User: The target is very short patch repair endonuclease.

Target sequence: MIDTLSPEQRSERMARIRGRDTKPELSIRKALHARGFRYRLHDKRLPGKPDLVFPSRRKIVFVHGCFWHMHGDACALARMPKSNLDFWRAKLEGNRTRDAMKLEQLGAMGWKVLVVWECELRDMESVLTRLMTFLNEDAGEMK

Starting nanobody, numbered sequentially along the chain: QVQLVESGGGLVQPGRSLRLSCAASGYTFSILSLAWYRQAPGKQRELVASILASGSTGYADSVKGRFTISRDNGKNTVYLQMNSLKPEDTAVYYCNVYGTPYWGQGTQVTVSS

Modelled complex:
Amino acid sequence: MIDTLSPEQRSERMARIRGRDTKPELSIRKALHARGFRYRLHDKRLPGKPDLVFPSRRKIVFVHGCFWHMHGDACALARMPKSNLDFWRAKLEGNRTRDAMKLEQLGAMGWKVLVVWECELRDMESVLTRLMTFLNEDAGEMK
Amino acid sequence: QVQLVESGGGLVQPGRSLRLSCAASGYTFSILSLAWYRQAPGKQRELVASILASGSTGYADSVKGRFTISRDNGKNTVYLQMNSLKPEDTAVYYCNVYGTPYWGQGTQVTVSS
């Protein structure tokens, strides 16, 4: 068998191309569902088609792939390709601009938004604790 | 709605230090990942340093070894300690909820002899 991609690896490649249902996103969804949280997925009526929407809580969670959303120069998962740098920089900067616009729109609509980055999932327990704190937090005072 | 307020900027001579602060409100601070960006006149905004909710940090190559990002969850504040300042560090410094469009108003840092 010469194909270097398993069915799971092939599915993940397609999800990265689509910008949704990526492996990091699915991992979080499974863990939250196992803990009794229920949510809407990729709600088309909202700016940015947020990954997870909790309507009764008025909260949104985005799970950002570090490369596609340009997490930063210090993030290994966000390193720029070695070739065609001008093309990739322009493409990814366009994504970042659209991300910023959609998040501003959501904030103006009264949604609370939390972003979880792909590289943070190395410590899933920490991420889940943050998500549960966010989802159970009343709007308002910070500590 | 998260609110971010930066302070600590100013005019300093090359080789000196400044510490920037960013006070955050509107969310539980400990769940936020935070970053400092800077923008010089006529240049694009660039990431300087980040600190994740986990405590993990990252730095732009141009500031490694000179700048340190830290956070105090008890004071809802993220800091940027800037040592060995150079004229090239002159910019407006912005606090940001990392990866989001939630920004402070910025604080000016000018490094000039």

Model: All structures and binding changes here are computed predictions, not laboratory measurements.

User: Does Ile31→Gly in the binder improve complementarity with the target?

Model: No, predicted binding worsens. Ile31, in CDR1, rests against the target's Arg130, Thr133 and Phe134, and its backbone hydrogen-bonds to Arg130. The glycine variant cannot be placed reliably, so it is only an inference that losing this hydrophobic packing causes the drop. The starting sequence remains the working design.

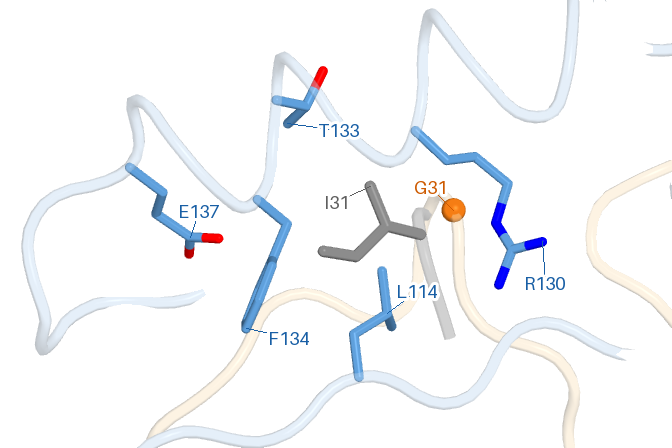
Ile31→Gly is overlaid on the earlier pose, with the old side chain gray, the new residue orange, and target Arg130, Thr133 and Phe134 blue. Here and below, any dashes link polar atoms that lie close in one sampled model; the text counts only contacts that most of the models share.

User: Could Ser33→Asn together with Tyr59→Arg weaken the interaction?

Model: Unlikely; the pair is predicted to strengthen it. In CDR1, Ser33 hydrogen-bonds to target Glu120, whereas Asn33 only brushes Val115, Trp117, Glu120 and Arg130. In CDR2, position 59 trades a faint contact with target Ala74 for one with Asp73. Arginine may suit that acidic neighbor, but the binder also shifts, and neither substitution can be credited alone. Both enter the working design.

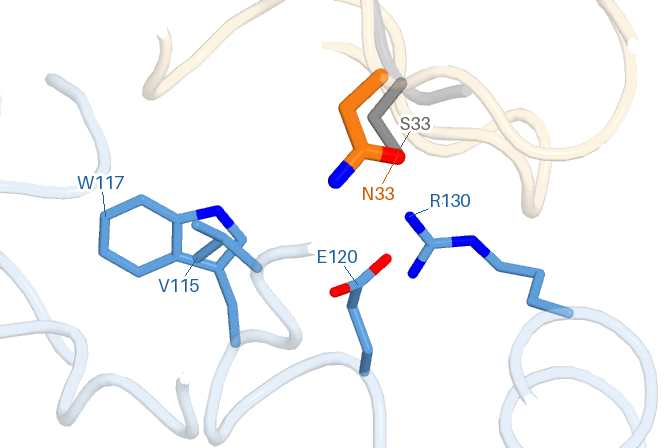
Ser33→Asn is shown with target Val115, Trp117, Glu120 and Arg130.

User: What's the effect of Tyr98→Gln on binding?

Model: Neutral, by prediction. Tyr98, in CDR3, lies against the target's His71 and Trp117, while glutamine only grazes these and Val115. The ring's packing seems dispensable, but glutamine offers no clear gain here. The working design keeps tyrosine.

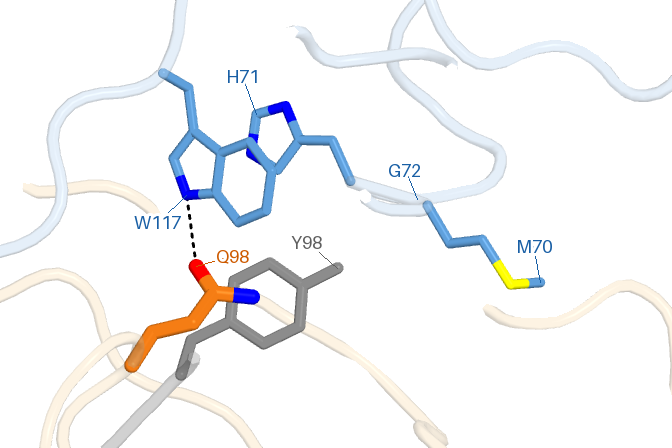
Tyr98→Gln is shown with target His71 and Trp117.

User: Report the expected outcome of Tyr102→Trp relative to the working design.

Model: Binding is expected to improve. Tyr102, in CDR3, has no consistent contact with the target, whereas tryptophan reaches its Val113. The larger ring plausibly covers more of this hydrophobic strand residue, though an accompanying change in pose may also contribute. Trp102 is carried forward.

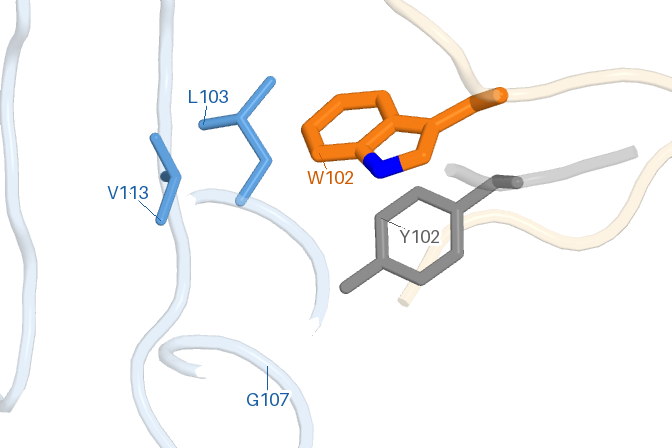
Tyr102→Trp is shown with target Leu103, Gly107 and Val113.

User: Rate Ser54→Thr as a modification to the binder.

Model: Most likely neutral for predicted binding. Either residue at this CDR2 position only skims the target's Asp123 and Ser126. Threonine keeps the hydroxyl, and its extra methyl group apparently finds little to do. Ser54 stays.

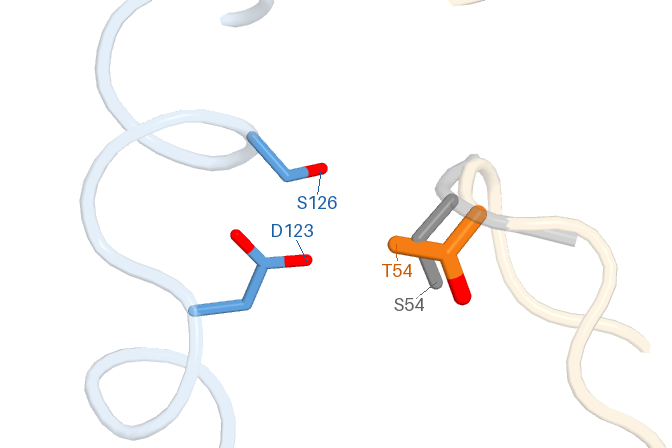
Ser54→Thr is shown with target Asp123 and Ser126.

User: How would you describe the impact of Ala53→Gln?

Model: Strongly negative, as modelled. Ala53, in CDR2, sits against target Arg130. Glutamine keeps that contact and adds a hydrogen bond to the backbone of target Ser126, so the contacts alone do not explain the loss. Fitting a long polar side chain where a methyl group sits may cost more than the bond returns. Ala53 is retained.

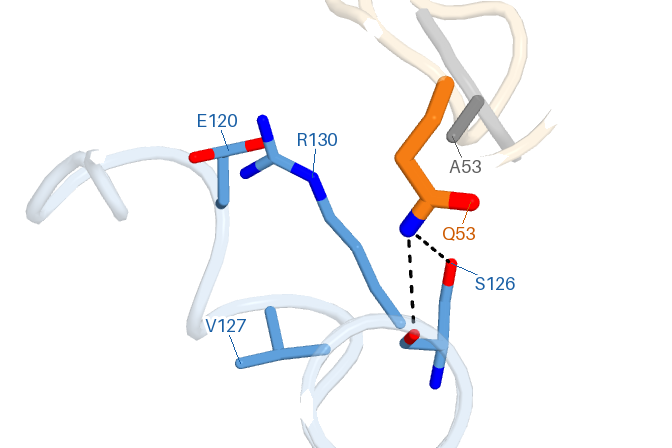
Ala53→Gln is shown with target Ser126 and Arg130.

User: Does Ile31→Val combined with Gly99→Ala improve the fit at the interface?

Model: No, computed binding worsens. Val31 keeps the backbone bond to target Arg130 and the packing against Arg130 and Thr133, but exchanges Phe134 for Leu114. In CDR3, Gly99 lightly touches target His71 and Trp117, while alanine settles against Trp117. Elsewhere, binder Tyr98 gains a hydrogen bond to the His71 backbone, and binder Thr100 and Pro101 pick up target Leu103 and Glu104, respectively. Losing Phe134 might outweigh these gains, but the substitutions' effects cannot be separated. Neither is kept.

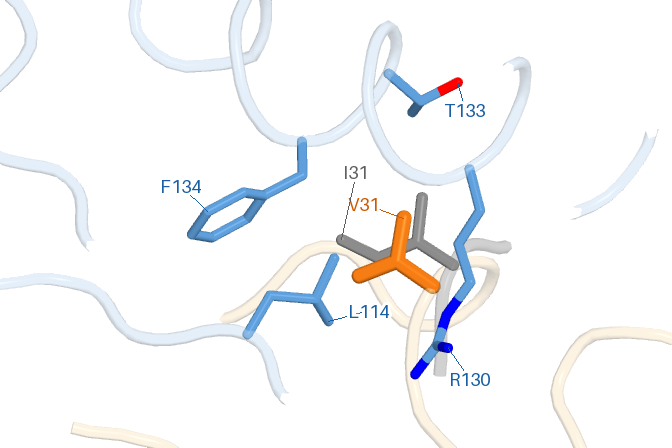
Ile31→Val is shown with target Leu114, Arg130, Thr133 and Phe134.

User: Could Gly99→Arg weaken the interaction?

Model: Yes, it is predicted to weaken it. Where glycine makes only glancing contact, arginine hydrogen-bonds to the backbone of target Met70 and His71 and presses against both, along with Arg96 and Trp117. It also brings its positive charge close to that of target Arg96, and the binder moves. Repulsion and added bulk probably outweigh the new bonds. Gly99 stays.

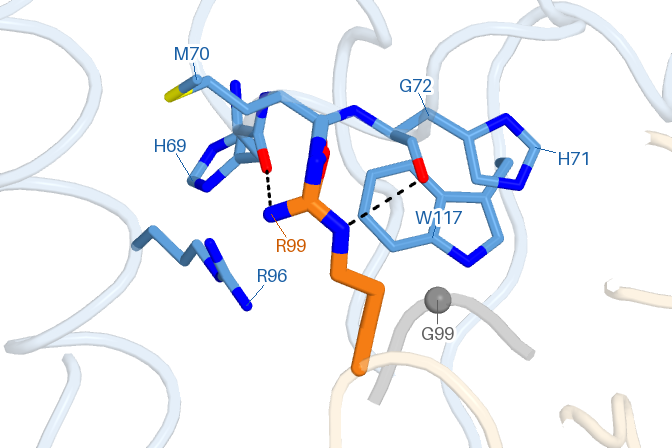
Gly99→Arg is shown with target Met70, His71, Arg96 and Trp117.

User: What does Pro101→Ala do to binding?

Model: Negative, and the predicted loss is large. Pro101, in CDR3, nestles against Ala100 and Leu103 on a target helix. Alanine holds no stable contact, and the pose changes. Proline probably supplies both a nonpolar surface and a backbone restraint that shapes the loop. The working design keeps it.

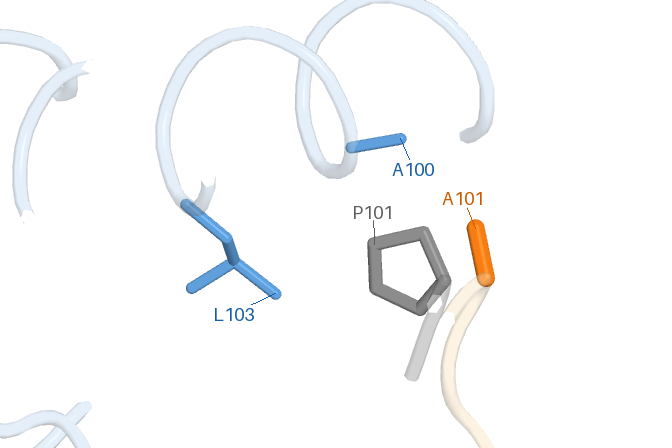
Pro101→Ala is shown with target Ala100 and Leu103.

User: What outcome is expected for Ser30→Val against the working design?

Model: Binding is expected to be comparable. Serine and valine at this CDR1 position both just reach target Thr133. Extra hydrophobic surface presumably earns little when it is not buried against the target. Ser30 remains.

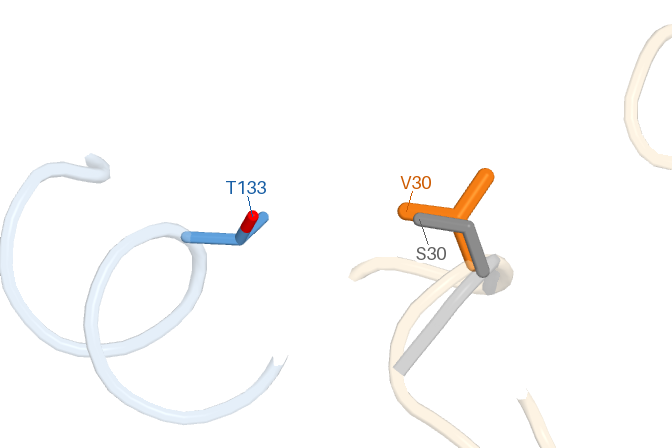
Ser30→Val is shown with target Thr133.

User: How does Ile31→Phe rate as a modification?

Model: Very harmful, according to the prediction. Isoleucine fits against target Arg130, Thr133 and Phe134, but the phenylalanine variant has no trustworthy pose from which to read contacts. Hydrophobicity alone seems insufficient, and a broad, rigid ring may not fit where a branched chain does. Ile31 stays.

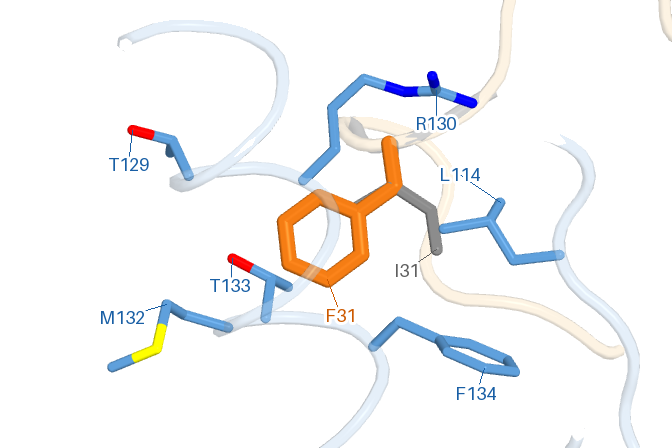
Ile31→Phe is overlaid on the earlier pose beside target Arg130, Thr133 and Phe134.

User: How would you describe the impact of Tyr98→Gln on the current working design?

Model: Strongly positive, as computed. Tyr98 leans on target His71, whereas glutamine's amide hydrogen-bonds to both its backbone and its side chain. Packing also grows elsewhere: binder Ile31 meets target Leu114, framework Leu47 meets target Gly72, and CDR2 Leu52 meets target Glu120.

The same substitution is neutral in the earlier variant, which differs only in having Tyr102. Trp102 may therefore position the binder so that glutamine can form these bonds, a reminder that a substitution's value depends on its background. Gln98 joins the working design.

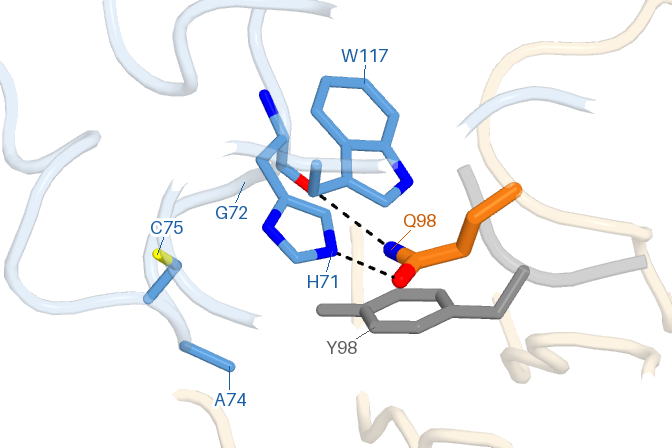
Tyr98→Gln is shown with target His71, Gly72 and Trp117.

User: Does Ser54→Leu improve complementarity?

Model: No, modelled binding worsens. Serine is at the fringe of target Asp123 and Ser126, while leucine makes firmer contact with Ser126. Since threonine is tolerated, these polar surroundings may prefer a small hydroxyl-bearing residue to a larger hydrophobic one. Ser54 is retained.

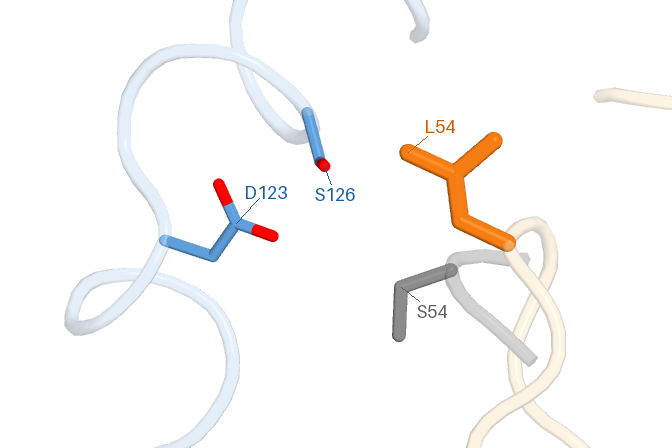
Ser54→Leu is shown with target Asp123 and Ser126.

User: Could Ile31→Lys weaken the interaction?

Model: Yes, it is predicted to weaken it greatly. Ile31 now lies against target Leu114, Arg130, Thr133 and Phe134, with its backbone bond to Arg130 intact. The lysine variant's placement is too uncertain to interpret, but a positive charge would plausibly suit neither the hydrophobic patch nor Arg130. The working design is unchanged.

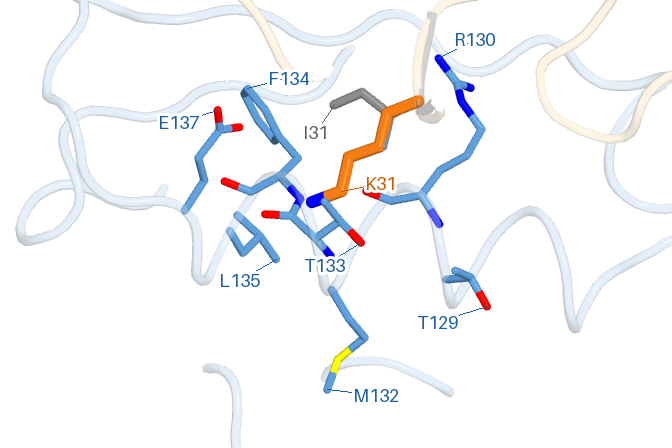
Ile31→Lys is overlaid on the earlier pose beside target Arg130, Thr133 and Phe134.

User: What's the effect of Asn33→Asp?

Model: Negative, with a large predicted drop. In the current working design, Asn33 hydrogen-bonds to target Glu120. Aspartate loses that bond and only grazes target His71 and Trp117, while the binder shifts and its Leu47 leaves target Gly72. Although similar in shape to asparagine, aspartate lacks the amide donor and probably repels Glu120. Asn33 stays.

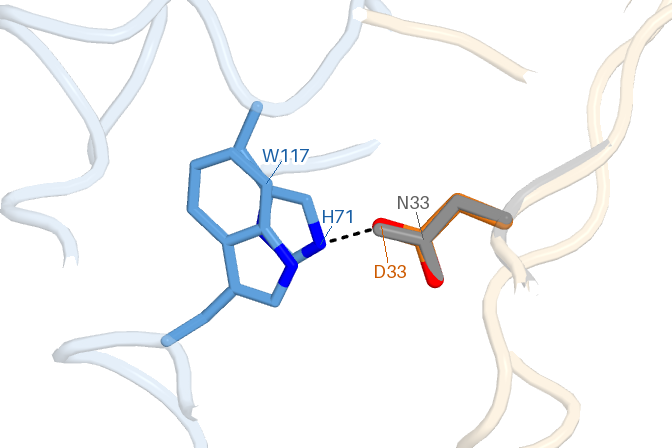
Asn33→Asp is shown with target His71 and Trp117, with the old binder overlaid on the new pose.

User: Which design is best overall?

Model: The one carrying Ser33→Asn, Tyr59→Arg, Tyr102→Trp and Tyr98→Gln. Its predicted binding is far better than the starting design's, and its interface is modelled with confidence.

Final sequence: QVQLVESGGGLVQPGRSLRLSCAASGYTFSILNLAWYRQAPGKQRELVASILASGSTGRADSVKGRFTISRDNGKNTVYLQMNSLKPEDTAVYYCNVQGTPWWGQGTQVTVSS

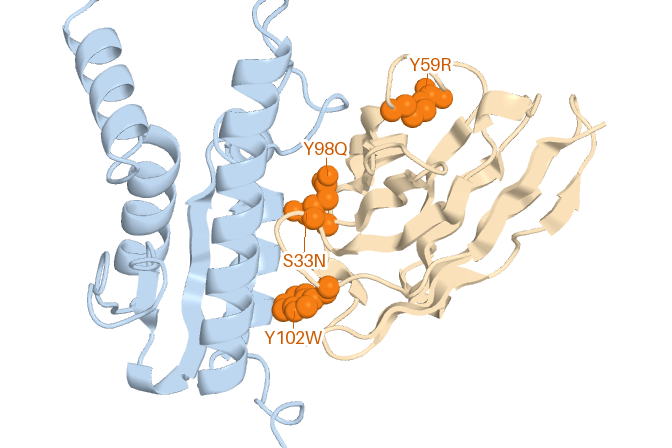
The final complex is shown with the target pale blue, the binder pale orange, and side chains that differ from the start as orange spheres.

User: What does this target want from a binder?

Model: The predictions favor closely fitted packing and uncharged hydrogen-bonding groups. In CDR1, isoleucine at 31 suits the target patch of Leu114, Arg130, Thr133 and Phe134, and a neutral donor at 33 suits Glu120. Binder Tyr27 covers target Lys112, Val113 and Phe134, and binder Thr28 hydrogen-bonds to Glu137, though no variant tests either.

In CDR2, they favor a small Ala53 against target Arg130 and a small polar residue at 54. In CDR3, they favor Gly99, Pro101 against the target helix, and Gln98 bonding to target His71 when Trp102 is present. Binder Leu47, Leu52 and Thr100 add packing, while Arg59 and Trp102 are not among the final design's main contacts.

The predictions disfavor glycine, phenylalanine or lysine at 31, negative charge at 33, long side chains at 53 and 54, arginine near target Arg96, and loss of the proline at 101. Added contacts seem to help only when size and charge also suit the site.